# A minibinder on Peptidase M20 domain-containing protein 2

The starting design is a 71-residue helical minibinder that lays its third and fourth helices against Peptidase M20 domain-containing protein 2 from Araneoidea.

Starting design: STKAMVAAVLLRAGELADEGKDDDGYDYIDNSDLSESIKEDLSFILPVYIQTGSRFSFMNLLDLLLTFVHD

Target, possibly a single domain of the protein: MEDAGAAVQRSPGPRSAHMRPQEKRISSSETLLHANGFQSRILHKKGVGPTVAVLLEYDALPEIGHACGHNLIAEAGLGAALAIKAAMEEDTDLHGKLVVLGTPAEEGGGGKIRLLELGAFDGIDVAMMAHPSPHSNIFPVTLCNVKYKIEFRGKEAHAGACPWEGRNALDAAVTCYQSIAQLRQHIKPSWRIQAIITKGGTVTNVIPSHTTMQVSLRTPTRGERSQLQTRVEACLTSAASATGCEVQFQYDEANSYENLVTNKTLGNLFKKYAHRLGQDPDLEEYKNFAFGSTDMGNVSHVLPSIHPVYAIPSEAVNHSTGFTDASGSAQAQGPTLLVSKALAMTALEVYRSAQVLQDVKRDFEHDMKDNL

Here is the predicted structure of the unmutated complex.
């Protein structure tokens, strides 16, 4: 079966007791050790210039293989890196550094968030990767998210003997659930709230004193997420108050995915080159479809990034056995090579032109203000 | 030629990986007469094969690398 490249997977786990050698950074020529795996890199440095990172993902999903197309993400990125390196070796005017970051996959994502915390992106001016899908979208729409874990605490009582002495924590959870349901009419159609009750009680002759819920929020921008969080937290506290219960809730902002912010200059360069190489234009009907969530979004909030989504022949959606078959097919290879070349040509523009780099950075600064 | 050596080295490393001898595959690359730059490239391609099992991806990357190798 797959062996996650034992040569690249020898870092300590993410536990608090492992060392975090922050002084080991991506710089001129050093291999970095990171939690959850080695970073593999093709390091090329010629003169003084920008640093471009190409990101690889290559861990398969455990039970169904490459349902997200991680094999093609790795191929596309490495193909781009090989082409960039070759061009930099031949053209004496191309100055800068090329870094390849192998991002460790935790099941369900999050590896790039870890690498950000470890400083792996420090000193990188531009980051890029490409992701296969049934439909192309160079400027994919993703949603940032946050997940709440919620506990309601009331007071236990025998339901038949003296129920009036209890404070029913299930009533709190249901009241909260209904408040959230009503809230949905009053939020933007691009926002999402999903709620589940994970513990509602144990037996019907006892007023439950402890219930739990999980609530996931998704919005197009971080500022909208903050607005929605305010409204949802009001639902939590009012449900507790109305039922005489207490509420505790928490969310893990550090491990929440951010929305992807595609750099306009980089994205338009990629589009130009992909079209020149023969990629069909993105279909208007899929332009606004949410691609899902990716921790490349978190990278895109820290430095200028692109994450073009490119079509491979498939009738199946991502995360399915059918898409696993499509990702492993010969028919996926042409589109993947095309995208490798377009990524490489985009990176070469960054090395070649100080004006392009300036435009990239200007777009990034503008985008970060708008994302608030 | 250099192209022929690059292909032979990588394909042999891939065969060793197919047998579960990943470390031997990396050693075979490292001990070859190829330049250090090409050895580095091959050392990135091999783990894509090992981790993904995709022979199509492996061969596509080899073919791409060969377009940049000068005989």

At the center, binder residues Phe44, Ile45, Leu61, Leu64 and Phe68 cover a largely nonpolar helical surface around target Leu78 and Leu82. On one side, binder Glu40 and Asp41 form salt bridges with target Lys85. On the other, binder Ser57 and Asn60 hydrogen-bond to target Glu75.

Every structure here, and every gain, loss or lack of change, is a computational estimate rather than a measurement. Each round edits the best design so far, called the current lead, and is judged against it.

## Helix 4 along the central target helix

Round 1 makes L61S, replacing a leucine that rests on target Glu75 and Leu78. The predicted effect is strongly negative. Serine only grazes target Leu78 and Leu82, the binder shifts, and its Leu64 loses target Leu337. A small polar side chain probably leaves this nonpolar surface poorly covered.

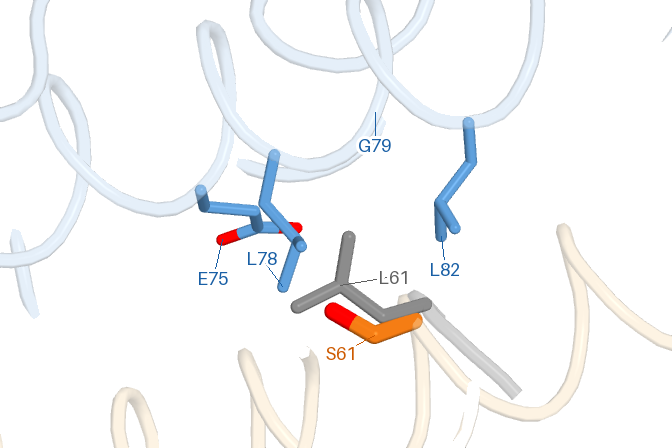
L61S beside target Glu75, Leu78 and Leu82, with the old side chain gray, the new one orange and target residues blue. Each close-up shows one of several predicted models, with close polar atoms joined by dashes; the description keeps to bonds found in a majority of the models.

Round 2 tries S57R, at a serine hydrogen-bonded to target Glu75. The edit has a large negative predicted effect. Arginine still touches Glu75 but forms neither that hydrogen bond nor a salt bridge, and the binder moves. Despite its complementary charge, it may be too long for the site.

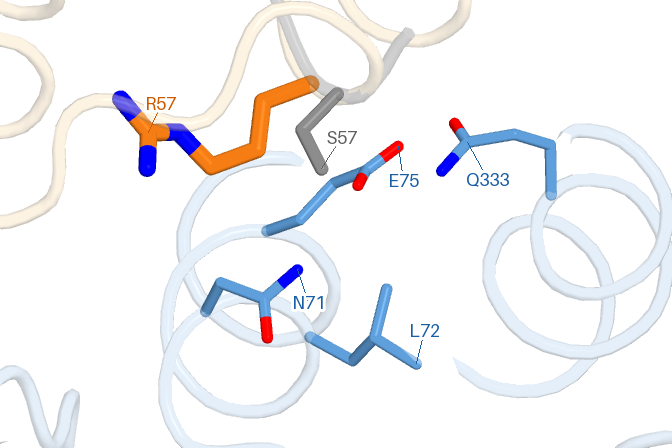
S57R with target Asn71, Leu72, Glu75 and Gln333.

## Helix 1, behind the interface

In round 3, L11N changes a leucine with no stable target contact. The predicted effect is positive, and the variant becomes the current lead. Asparagine makes no stable contact either, so although the binder settles differently, the contacts do not explain the gain.

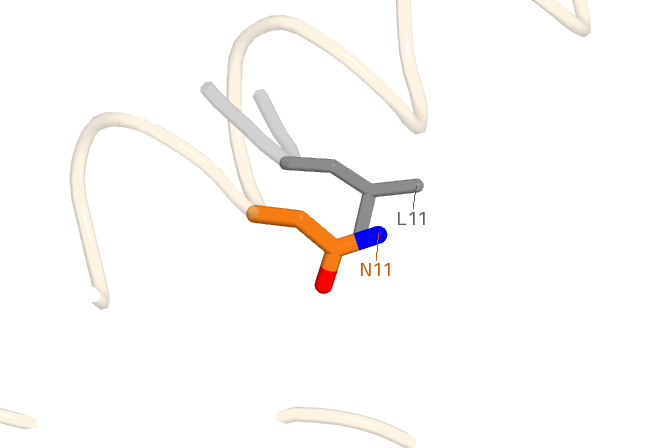
L11N, with no target residue near enough to be shown.

## The nonpolar center and its neighbors

Round 4 combines L64F and F68M. Binder Leu64 lies against target Gly79 and Leu337, while Phe68 covers target Leu82, Ala83 and Ala86. Together the edits have a strongly negative predicted effect, and the binder can no longer be placed reliably. A ring may crowd position 64, or methionine may cover less at 68, but the two cannot be separated.

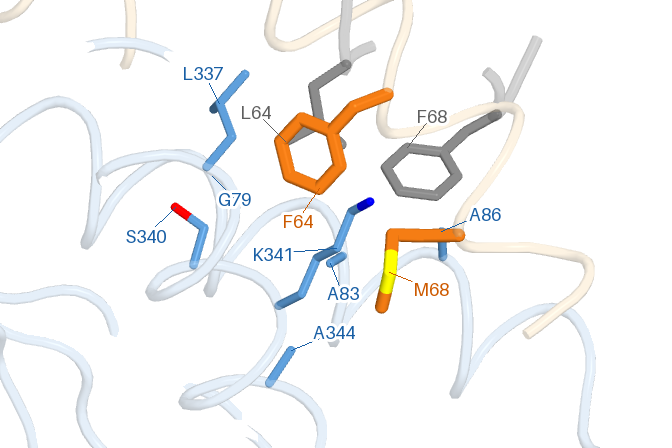
L64F and F68M among target Gly79, Ala83, Ala86 and Leu337.

Round 5 introduces I45E where isoleucine meets target Leu78 and Leu82. The predicted effect is negative by a wide margin. No dependable binding arrangement emerges, plausibly because burying a carboxylate against leucines strips away its water without supplying a polar partner.

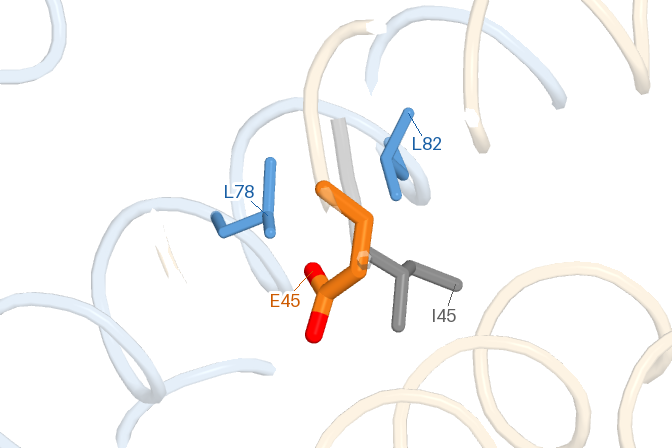
I45E next to target Leu78 and Leu82.

Round 6 pairs Y26I with L61A. Tyr26, in binder helix 2, just brushes target Pro21, and Leu61 contacts target Glu75 and Leu78. The prediction is a large negative effect. In the shifted complex, Ile26 has no lasting contact and Ala61 reaches only Leu78. Lost bulk at 61 would agree with round 1, though Y26I may contribute.

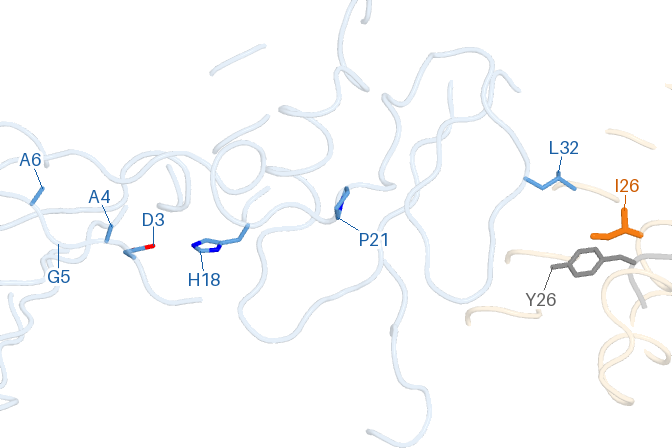
Y26I with target residues including His18, Pro21 and Leu32.

Round 7 makes L64A and F68N, changing the leucine on target Gly79 and Leu337 and the ring on target Leu82, Ala83 and Ala86. The pair's predicted effect is strongly negative. Ala64 only skims target Leu337, and Asn68 target Lys341. The binder moves, and its Ser37 loses hydrogen bonds to target Lys85 and Glu89. With round 4, this suggests that the two positions together need nonpolar side chains of suitable shape.

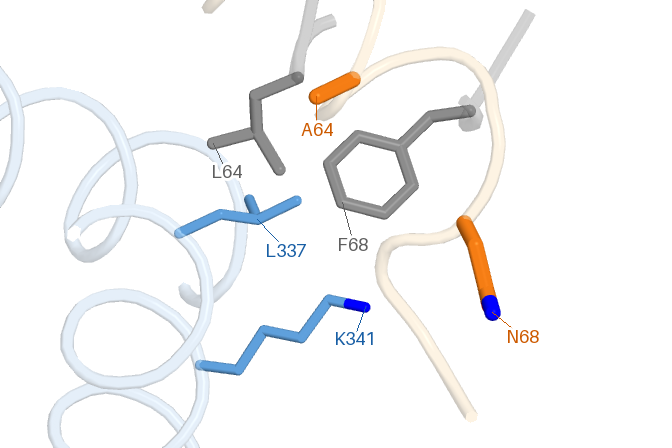
L64A and F68N near target Leu337 and Lys341, with the old binder superimposed on the new pose.

Round 8 brings I45L and N60D. Binder Ile45 touches target Leu78 and Leu82, and Asn60 hydrogen-bonds to target Glu75 and Gln333, including the latter's backbone. A large negative effect is predicted, with no trustworthy placement of the binder. Aspartate lacks asparagine's side-chain hydrogen-bond donor and could repel Glu75, but altered branching at 45 may also matter. The current lead still carries only L11N.

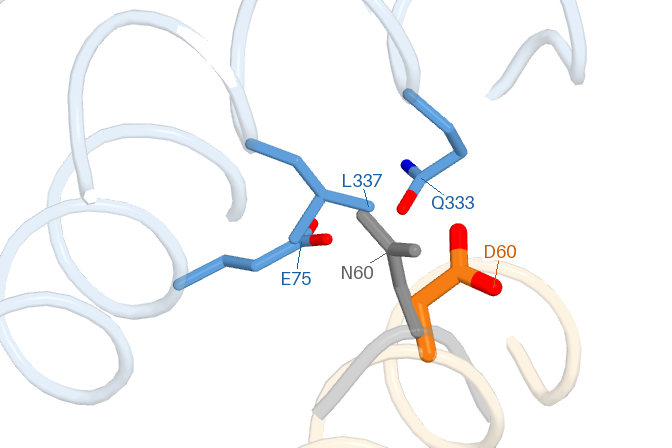
N60D with target Glu75, Gln333 and Leu337.

## The start of helix 4 and the supporting scaffold

Round 9 tests F56P, at a ring lying across target Ser329, Ala330 and Gln333. Here the predicted effect is positive, and F56P joins the current lead. Proline touches only Gln333. As the binder adjusts, its Val48 trades target Ala74 for Leu78, and its Asn60 packs less closely against target Glu75. Proline often suits the start of a helix, so the benefit may come from backbone shape or seating.

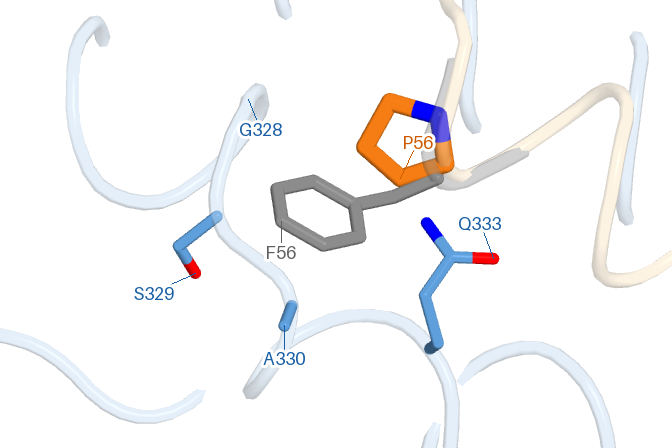
F56P beside target Gly328, Ser329, Ala330 and Gln333.

In round 10, A17G alters a helix 1 alanine that has no persistent target contact. The predicted effect is heavily negative, and the binder's position becomes uncertain. Contacts offer no explanation, but flexible glycine may weaken a helix that supports the binding face.

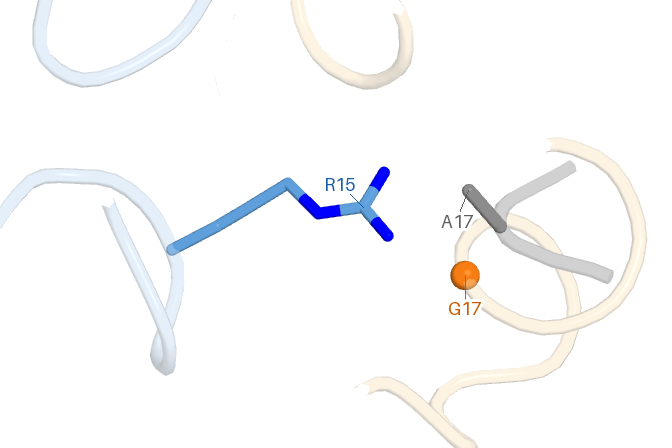
A17G near target Arg15, with the variant superimposed on the earlier design's pose.

## Helix 3 and the target's strands

Round 11 makes F44Y, where phenylalanine sits against target Arg41, Leu43, Leu78 and Val100. The predicted effect is neutral, so the current lead stands. Tyrosine adds a hydrogen bond to Arg41 and loses Val100, while a shift lets binder Asp27 form a salt bridge with target Lys24. Gains and losses may roughly cancel.

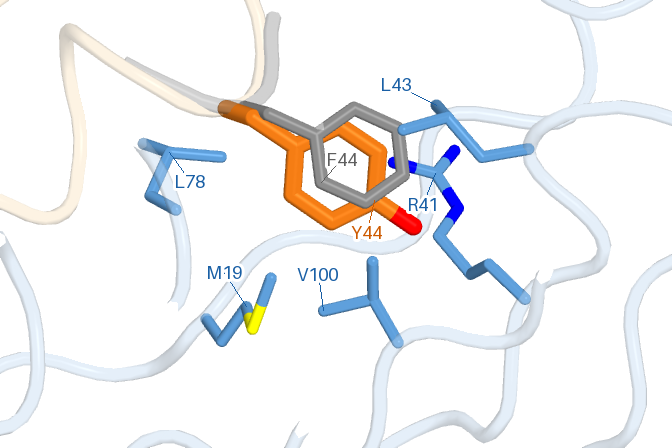
F44Y among target Arg41, Leu43, Leu78 and Val100.

Round 12 combines F44M, at that same phenylalanine, with P47F, at a proline without a stable target contact. The pair has a positive predicted effect, and both edits enter the current lead. In an adjusted pose, Met44 keeps target Arg41 and Leu78, and Phe47 reaches target Tyr58. The new aromatic contact, removal of a proline within a helix, or methionine's flexibility could each help, and neither edit can be credited alone.

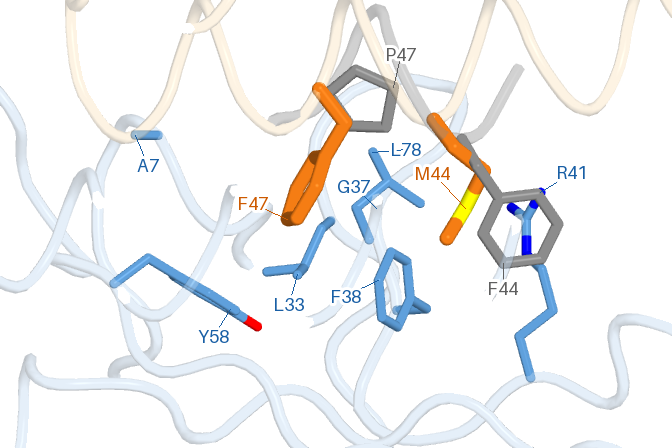
F44M and P47F with target residues including Arg41, Tyr58 and Leu78.

Round 13 tries E40N. In the current lead, this glutamate forms salt bridges with target Arg41 and Lys85 and leans on target Leu43. Essentially no effect is predicted, and the edit is not kept. Asparagine only brushes target Gln22 and Arg41, while binder Phe47 picks up target Gln39. The salt bridges may be worth little, or the new contact may offset their loss.

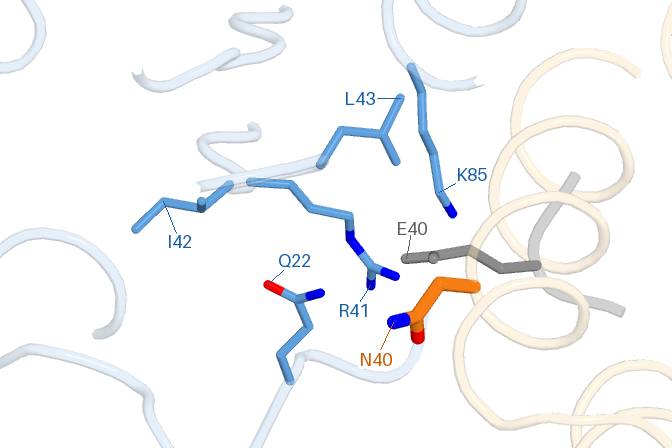
E40N near target Gln22, Arg41, Leu43 and Lys85.

Round 14 applies I50V to an isoleucine with no consistent partner on the target. The predicted effect is neutral, and Ile50 stays. Valine touches target Arg15 and forms a backbone hydrogen bond with it, but these contacts apparently add little.

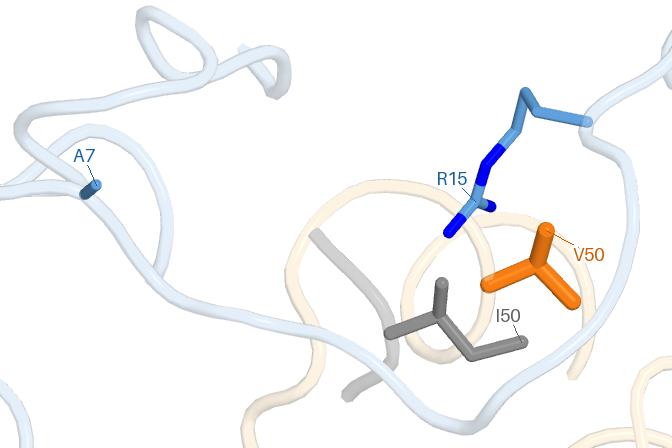
I50V with target Ala7 and Arg15.

## Helix 4 beside target Glu75

Round 15 introduces L61K at the leucine resting on target Glu75 and Leu78. Its predicted effect is negative, and the leucine is retained. Lysine lies along target Glu75, Leu78, Gly79 and Leu82 without forming a salt bridge. The binder shifts, its Ser57 and Asn60 lose their hydrogen bonds to Glu75, and its Ser54 leaves target Asn71. Lysine's long hydrocarbon stem may partly stand in for leucine, which would fit a milder loss than in the serine and alanine variants.

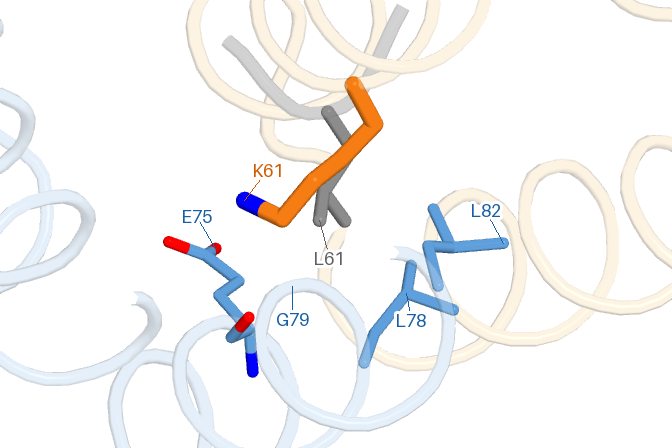
L61K beside target Glu75, Leu78, Gly79 and Leu82.

## What the target asks of a binder

The best design overall comes from round 12 and carries L11N, F44M, P47F and F56P. Relative to the start, the predicted effect is strongly positive, and the interface is modelled with confidence.

Its sequence: STKAMVAAVLNRAGELADEGKDDDGYDYIDNSDLSESIKEDLSMILFVYIQTGSRPSFMNLLDLLLTFVHD

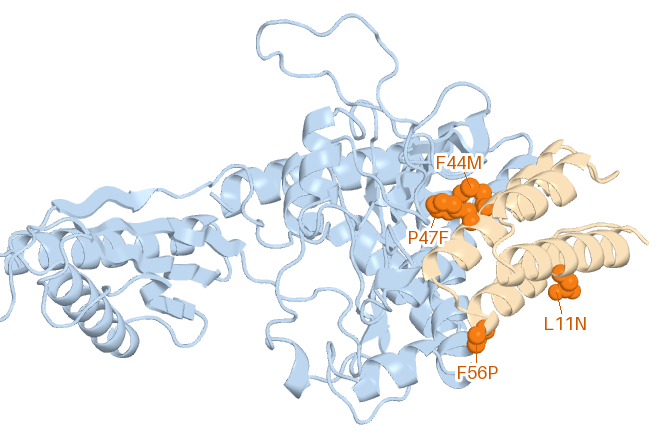
The whole final complex, with the target pale blue, the binder pale orange and side chains that differ from the start as orange spheres.

The predictions favor a nonpolar center of binder Ile45, Leu61, Leu64 and Phe68 over the target surface from Leu78 to Ala86 and at Leu337. Evidence for positions 64 and 68 comes only from paired edits. Beside this center, they favor compact, neutral hydrogen-bonding residues, Ser57 and Asn60, facing target Glu75, although Asn60 is never changed alone.

Along binder helix 3, position 44 accepts several large, mostly nonpolar side chains, and the preferred combination is Met44 with Phe47, whose ring meets target Tyr58. Binder Ser37 and Asp41 engage target Lys85 but remain untested, while positions 40 and 50 tolerate the edits tried. Proline is favored at 56 and, for unclear reasons, asparagine at 11.

The predictions argue against charge at 45 or 61, a small side chain at 61, arginine at 57 and glycine at 17. Near target Glu75, they favor preserving fit and hydrogen bonds over adding an opposite charge.